Target, the cyclic di-GMP phosphodiesterase response regulator RpfG from Meiothermus (possibly one domain of it): MTTLNELLEEHEIWLVGLLGHTPNLRRWSVQAAQDFGLGLDFELAALYHDYGRLFVPGRPYLLPRPLTQEEQEAMKTHVVIGYRKLKKRLGKVGLDAVLYHHERWDGQGYLYGLSGQEIPLAGRVCAVLDALDAMLAERPYRPARSWVEALGELEAGSGSQFDPAVVQWALESLRPEGVCRG

Starting design, a 66-residue helical minibinder: MLEELKKALEKFKKKYGENTTMLEIFKKMKKKDEDYLKNTKGLTEREKRIIEFLIDTYSDIIEFLE

Co-folded model of the target and the binder:
């Protein structure tokens, strides 16, 4: 007899594998949605913030090497592609997370160069989850960082890449264990 | 390369057969979720929304692979 958890585990295996995320992302998405009052809309959107990558022409993120500058520019479109794919399934909060998770607190991000509180809260929170998940993920061309290293990088980016209030929340609220036994 | 995807594919092939393609995998997963949604009583609105979201993501991937 199938349970909802079995459906979720199968989906997570495939989609996590295709998107390169760690199992922590689902737990962190739930925690952030609760703590910031962002709801199920954010919970789903934060887990699938990189969904657009699957549909970027040529799928450069699957290459077994670092991307060229041109490929990196092409990959920036994943936020718009993801927005368009998820537009009918998510509300504004979720779509904000998808569209704005690569904006930087200092305004140096993409695609719109928004800064500070111009970035919707969902985008600011998602940016932190994305960064932590990416640092813990093993890549063919670089090893995963330790939890301590990842937190240090997050702290170093506070006030530049990341909203300081969201960084502080992550330092106080998130942990990697429970699912990472390897 | 996507080593985690390879592990998932091997696990799926043990369950459904060695000649199973990615397209067939996603079709089976979609059908499984659709059947669960149809046949399971007492699902909350939250649970229904999650399952519908999963079904829709499988549909996108299936369309893309076809």
């Amino acid at each position: 007899m199938t349970t909802l958890n079995e459906l979720l585990e199968e989906h997570e295996i495939w989609l996590v594998g295709l998107l390169g995320h760690t199992p922590n992302l689902r737990r962190w998405s739930v925690q952030a949605a609760q703590d910031f009052g962002l709801g199920l809309d954010f919970e789903l959107a934060a887990l699938y913030h990189d969904y657009g990558r699957l549909f970027v022409p040529g799928r450069p993120y699957l290459l077994p090497r670092p991307l060229t500058q041109e490929e990196q520019e092409a990959m920036k479109t994943h936020v718009v592609i993801g927005y368009r794919k998820l537009k009918k399934r998510l509300g504004k909060v979720g779509l904000d997370a998808v569209l704005y998770h690569h904006e930087r607190w200092d305004g140096q991000g993409y695609l719109y160069g928004l800064s500070g509180q111009e970035i919707p809260l969902a985008g600011r929170v998602c940016a932190v989850l994305d960064a932590l998940d990416a640092m813990l993920a093993e890549r063919p061309y670089r090893p995963a960082r330790s939890w301590v290293e990842a937190l240090g990088e997050l702290e170093a980016g506070s006030g530049s890449q990341f909203d300081p209030a969201v960084v502080q929340w992550a330092l106080e609220s998130l942990r990697p264990e429970g699912v990472c036994r390897g | 390369m996507l080593e985690e995807l390879k592990k998932a594919l091997e696990k799926f092939k043990k369950k459904y057969g060695e000649n199973t393609t990615m397209l067939e995998i996603f079709k089976k997963m979609k059908k499984k979720d659709e059947d669960y949604l149809k046949n399971t009583k007492g699902l909350t609105e939250r649970e229904k929304r999650i399952i519908e979201f999963l079904i829709d993501t499988y549909s996108d991937i299936i369309e893309f692979l076809e």

The site is mostly helical. Binder helices 1 and 2 meet the target's N-terminal stretch, including L7, E10 and W14, while helix 3 runs past target L4, L40, Y48, Y51 and R89. All structures here are predicted, and every effect on binding is computed from them rather than measured. Each design mutates the parent, the best binder up to that point.

Problem: Binder T57, in helix 3, rests against target Y51 and makes a backbone hydrogen bond to it. What does T57→I do?

Solution: The predicted effect is positive, and this design becomes the parent. I57 gives up the hydrogen bond but touches both target Y48 and Y51. Isoleucine keeps threonine's branched shape while replacing its hydroxyl with hydrocarbon, which probably suits these aromatic rings.

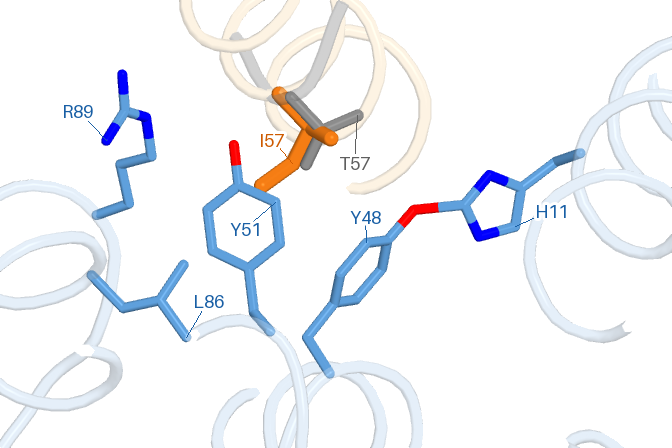
T57→I near target Y48 and Y51, with the old side chain gray, the new one orange and target residues blue. Here and below, any dashes link polar atoms that lie close in one sampled model; a bond that most other predictions lack is treated as absent in the text.

Problem: In helix 3, R49 forms a salt bridge with target D41, I50 touches target L40, and F53 lies among target L44, Y48, L86, R89 and L90. What follows from R49→L, I50→E and F53→L together?

Solution: The predicted effect is negative. L49 loses the salt bridge, and L53 no longer reaches target L44 or L90. E50 pairs with target R26 and hydrogen-bonds to Y48, apparently without compensating, though no single mutation can be blamed.

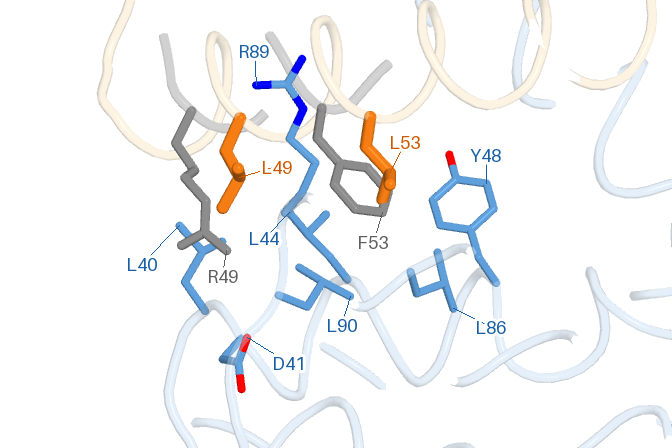
F53→L and R49→L among target D41, L44, Y48, L86 and R89.

Problem: R46, in helix 3, leans on target L40 and forms a salt bridge with target E43. How does R46→F fare?

Solution: It has a strongly negative predicted effect. The binder cannot be placed reliably, so there are no new contacts to interpret. Phenylalanine cannot pair with a carboxylate, which may be the cause.

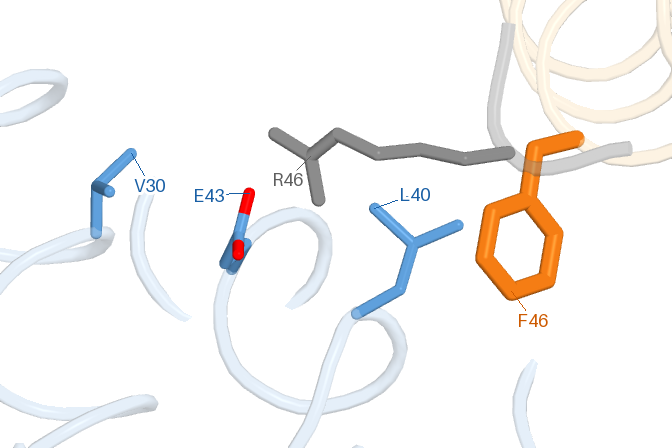
R46→F beside target L40 and E43.

Problem: D33, in helix 2, touches target L7. What comes of D33→T?

Solution: The predicted effect is neutral, and the parent stays. T33 only grazes target L7. The aspartate had no salt bridge to the target, so its charge is probably dispensable.

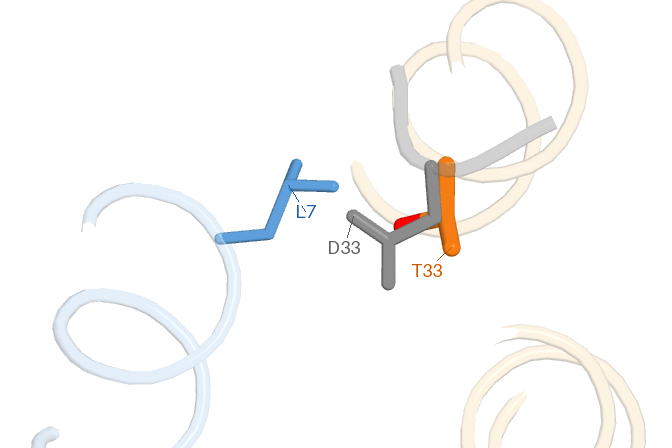
D33→T beside target L7.

Problem: E47, in helix 3, sits against target L4. What happens with the shorter acid of E47→D?

Solution: The prediction is essentially unchanged, and the mutation is set aside. D47 still touches target L4, suggesting that this contact does not need the extra methylene.

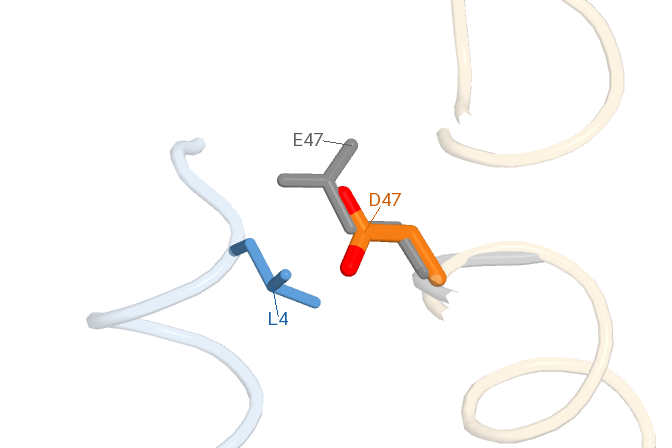
E47→D beside target L4.

Problem: F12 in helix 1 touches target E10, I13 and W14. In helix 3, R49 pairs with target D41 and F64 meets target F55. What do F12→I, R49→E and F64→L do together?

Solution: Their predicted effect is negative. I12 loses target E10, L64 keeps F55, and E49 finds no stable partner. Placing an acid near target D41 is a plausible cost, but the three mutations are not separated.

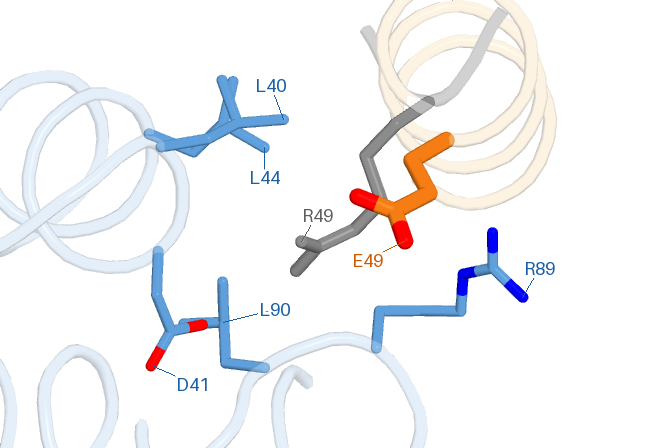
R49→E near target L40, D41 and R89.

Problem: D33 touches target L7, E47 touches target L4, and Y58 in helix 3 just brushes target H11. What about D33→T, E47→D and Y58→D combined?

Solution: Here the predicted effect is positive, and all three pass into the new parent. T33 and D47 keep the old partners, while D58 sits against target H11 and hydrogen-bonds to it. Since the first two were neutral alone, a compact acceptor beside the histidine is the likeliest explanation, although Y58→D is not tested by itself.

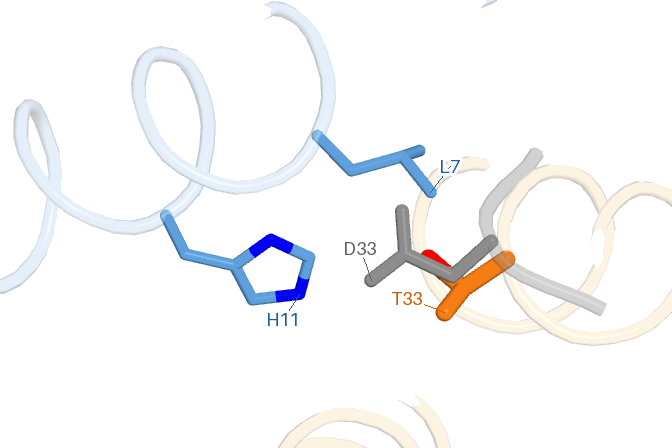
D33→T, with target L7 and H11.

Problem: M29, in helix 2, lies against target E10 and W14. What is the result of M29→F?

Solution: The result is a negative predicted effect. F29 adds target H11, but helix 1 loses contacts, including binder A8 with target W14. A rigid ring may disturb neighbors that flexible methionine accommodates.

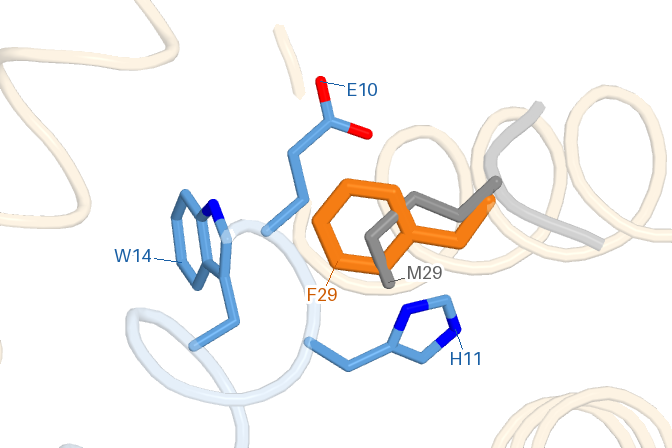
M29→F among target E10, H11 and W14.

Problem: Y36, in helix 2, covers target T2, T3, L4 and L7 and hydrogen-bonds to the L4 backbone. Binder T33 touches target L7, and D47 touches target L4. How do T33→N, Y36→N and D47→L fare?

Solution: Together they have a negative predicted effect. N36 retains only target T3, while N33 and L47 make just glancing contacts. Losing the tyrosine's broad surface and hydrogen bond probably matters, though its share is not isolated.

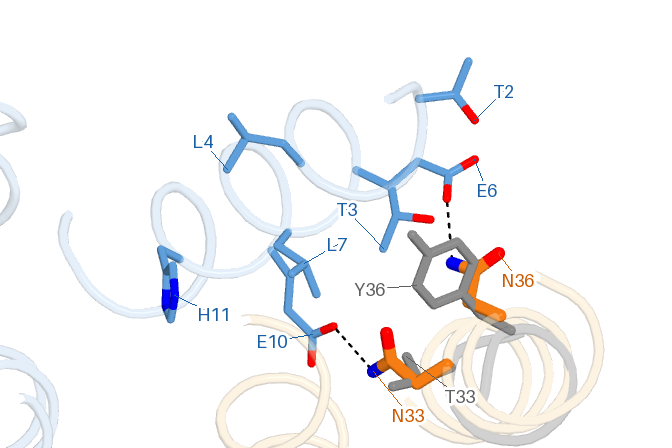
Y36→N and T33→N near target T2, T3, L4 and L7.

Problem: F26 in helix 2 touches target W14 and L18, R49 bonds to target D41 and the R89 backbone, and I57 meets target Y48 and Y51. What follows from F26→Y, R49→K and I57→A?

Solution: The predicted effect is negative. Y26 loses target W14, and K49 touches only target L40, losing both polar links despite its positive charge. A57 still reaches both tyrosines, with less surface to offer. Any of these could contribute.

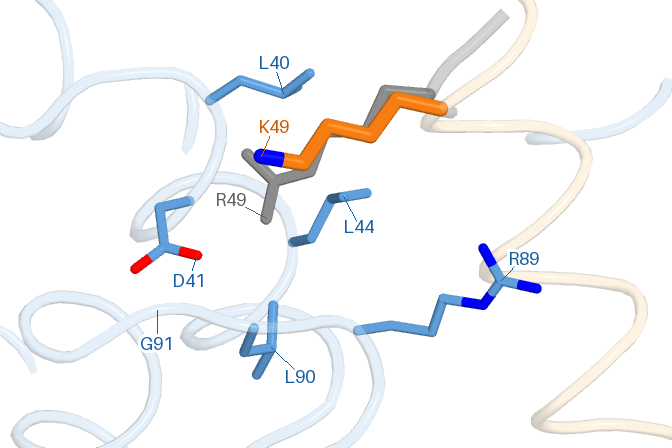
R49→K near target L40, D41 and R89.

Problem: F12, in helix 1, rests on target E10, I13 and W14. What does F12→M do?

Solution: Its predicted effect is positive, making this design the parent. M12 keeps the same partners, and binder Y16 now touches target E10 and hydrogen-bonds to it. The slimmer, flexible side chain may let Y16 approach while preserving the hydrophobic contact.

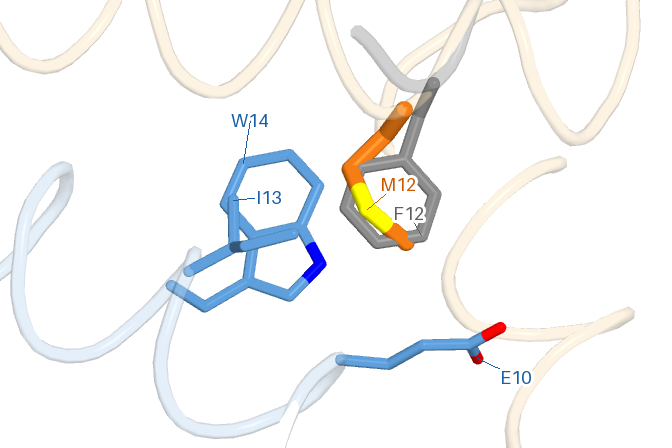
F12→M against target E10, I13 and W14.

Problem: I57 sits against target Y48 and Y51. What happens on switching to its isomer, I57→L?

Solution: The predicted effect is strongly negative. L57 keeps both tyrosines, adds target L15 and makes a backbone hydrogen bond to Y51, yet distant binder M1 loses target Y61 and L62. Local contacts do not explain the drop. Moving the branch point may shift how the whole binder sits.

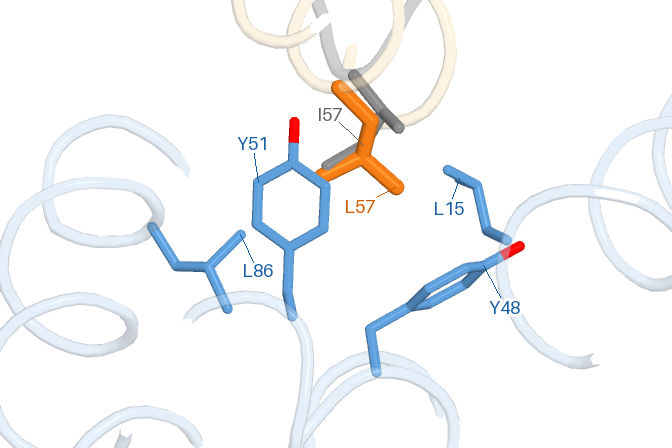
I57→L among target L15, Y48 and Y51.

Problem: F53 occupies the pocket formed by target L44, Y48, L86, R89 and L90. How does the larger ring of F53→W fare?

Solution: A large negative effect is predicted. W53 touches the same residues, but binder M1 loses target G20, Y61 and L62. The pocket may be unable to take an indole without displacing the binder.

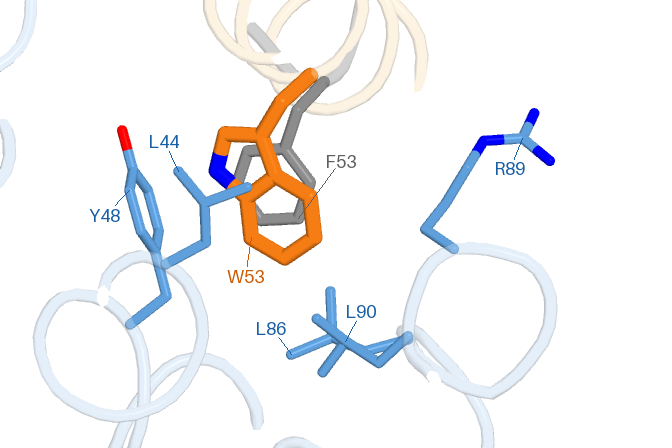
F53→W among target L44, Y48, L86, R89 and L90.

Problem: L9, in helix 1, only grazes target W14 in the parent. What comes of L9→F?

Solution: The predicted effect is negative. F9 makes no better contact with W14, and binder M22 loses target L18. The added bulk may disturb packing between the binder's helices, but the contacts say little.

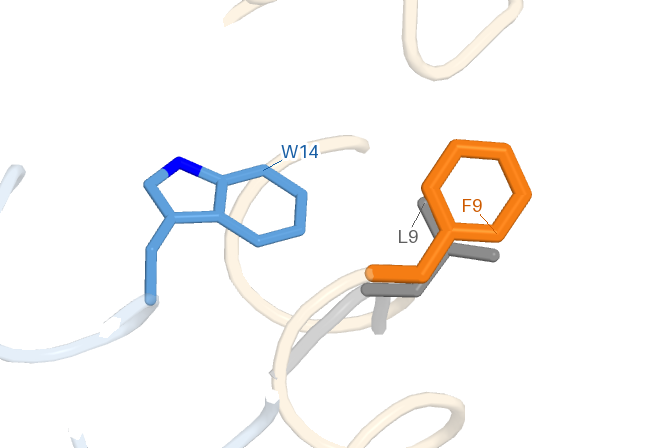
L9→F near target W14.

Problem: L2, at the start of helix 1, lightly touches target L62. What does L2→P do?

Solution: The predicted effect is neutral, so the parent is retained. P2 settles against target L62 and P64. Proline is often tolerated in a helix's first turn, and these peripheral contacts seem to add little.

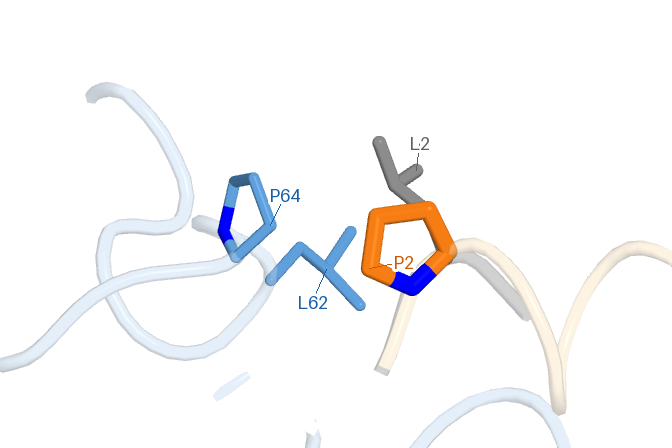
L2→P beside target L62 and P64.

Problem: L5 in helix 1 touches target G17 and L18, M12 touches target E10, I13 and W14, and D60 in helix 3 bonds to target Y51 and R89. What about L5→W, M12→N and D60→T together?

Solution: The combination has a strongly negative predicted effect. W5 loses target L18, and N12 scarcely reaches W14. T60 touches target Y51, F55 and K85 but lacks the hydrogen bond and salt bridge. Losses on both helices probably contribute, in unknown proportions.

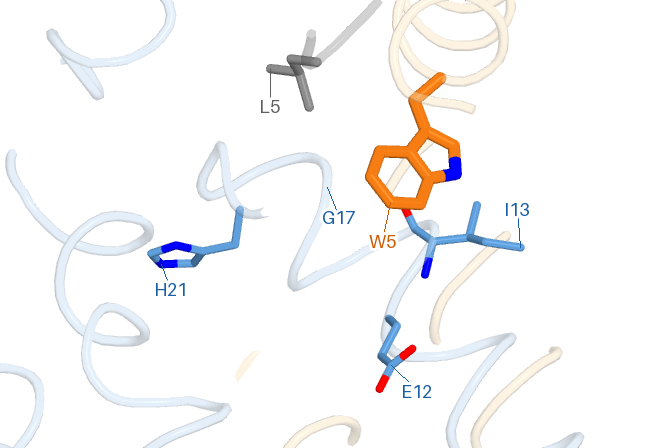
L5→W near target I13 and G17, with the old binder laid onto the new pose.

Problem: R46 touches target L40 and pairs with target E43. What happens with the long, uncharged side chain of R46→M?

Solution: The predicted effect is strongly negative. M46 keeps the L40 contact but loses the salt bridge. Taken with R46→F, this suggests that hydrophobic contact cannot replace the charge pairing.

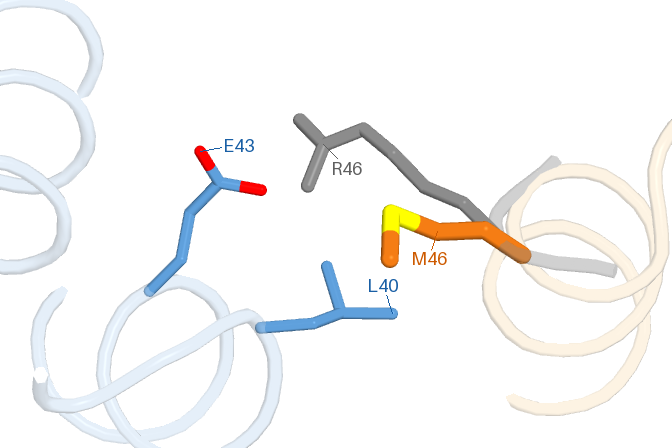
R46→M beside target L40 and E43.

The best design overall carries F12→M, D33→T, E47→D, T57→I and Y58→D. It is predicted to bind far better than the start, and its interface is modelled with confidence.

Its sequence: MLEELKKALEKMKKKYGENTTMLEIFKKMKKKTEDYLKNTKGLTERDKRIIEFLIDIDSDIIEFLE

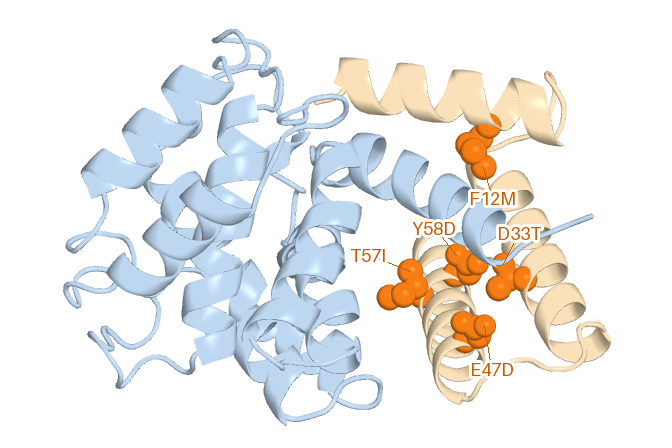
The final complex, with the target pale blue, the binder pale orange and side chains that differ from the start as orange spheres.

The predictions favor a binder whose helix 3 combines closely fitted hydrophobic side chains with charged ones. Isoleucine at 57 suits target Y48 and Y51, and phenylalanine at 53 suits the neighboring pocket. Arginine at 46 should face target E43. With less certainty, since the evidence comes from combined mutations, they favor arginine at 49 for target D41, aspartate at 58 for target H11, and aspartate at 60 for target Y51 and R89.

On the other helices, they favor flexible methionines at 12 and 29 around target W14, and probably tyrosine at 36 over the target's N-terminus. Binder positions 2, 33 and 47 tolerate the single mutations tried. The changes to avoid are an uncharged residue at 46, leucine at 57, tryptophan at 53, and phenylalanine at 9 or 29. On this target, keeping or even adding contacts is not enough for a better prediction when a side chain's shape or charge fits less well.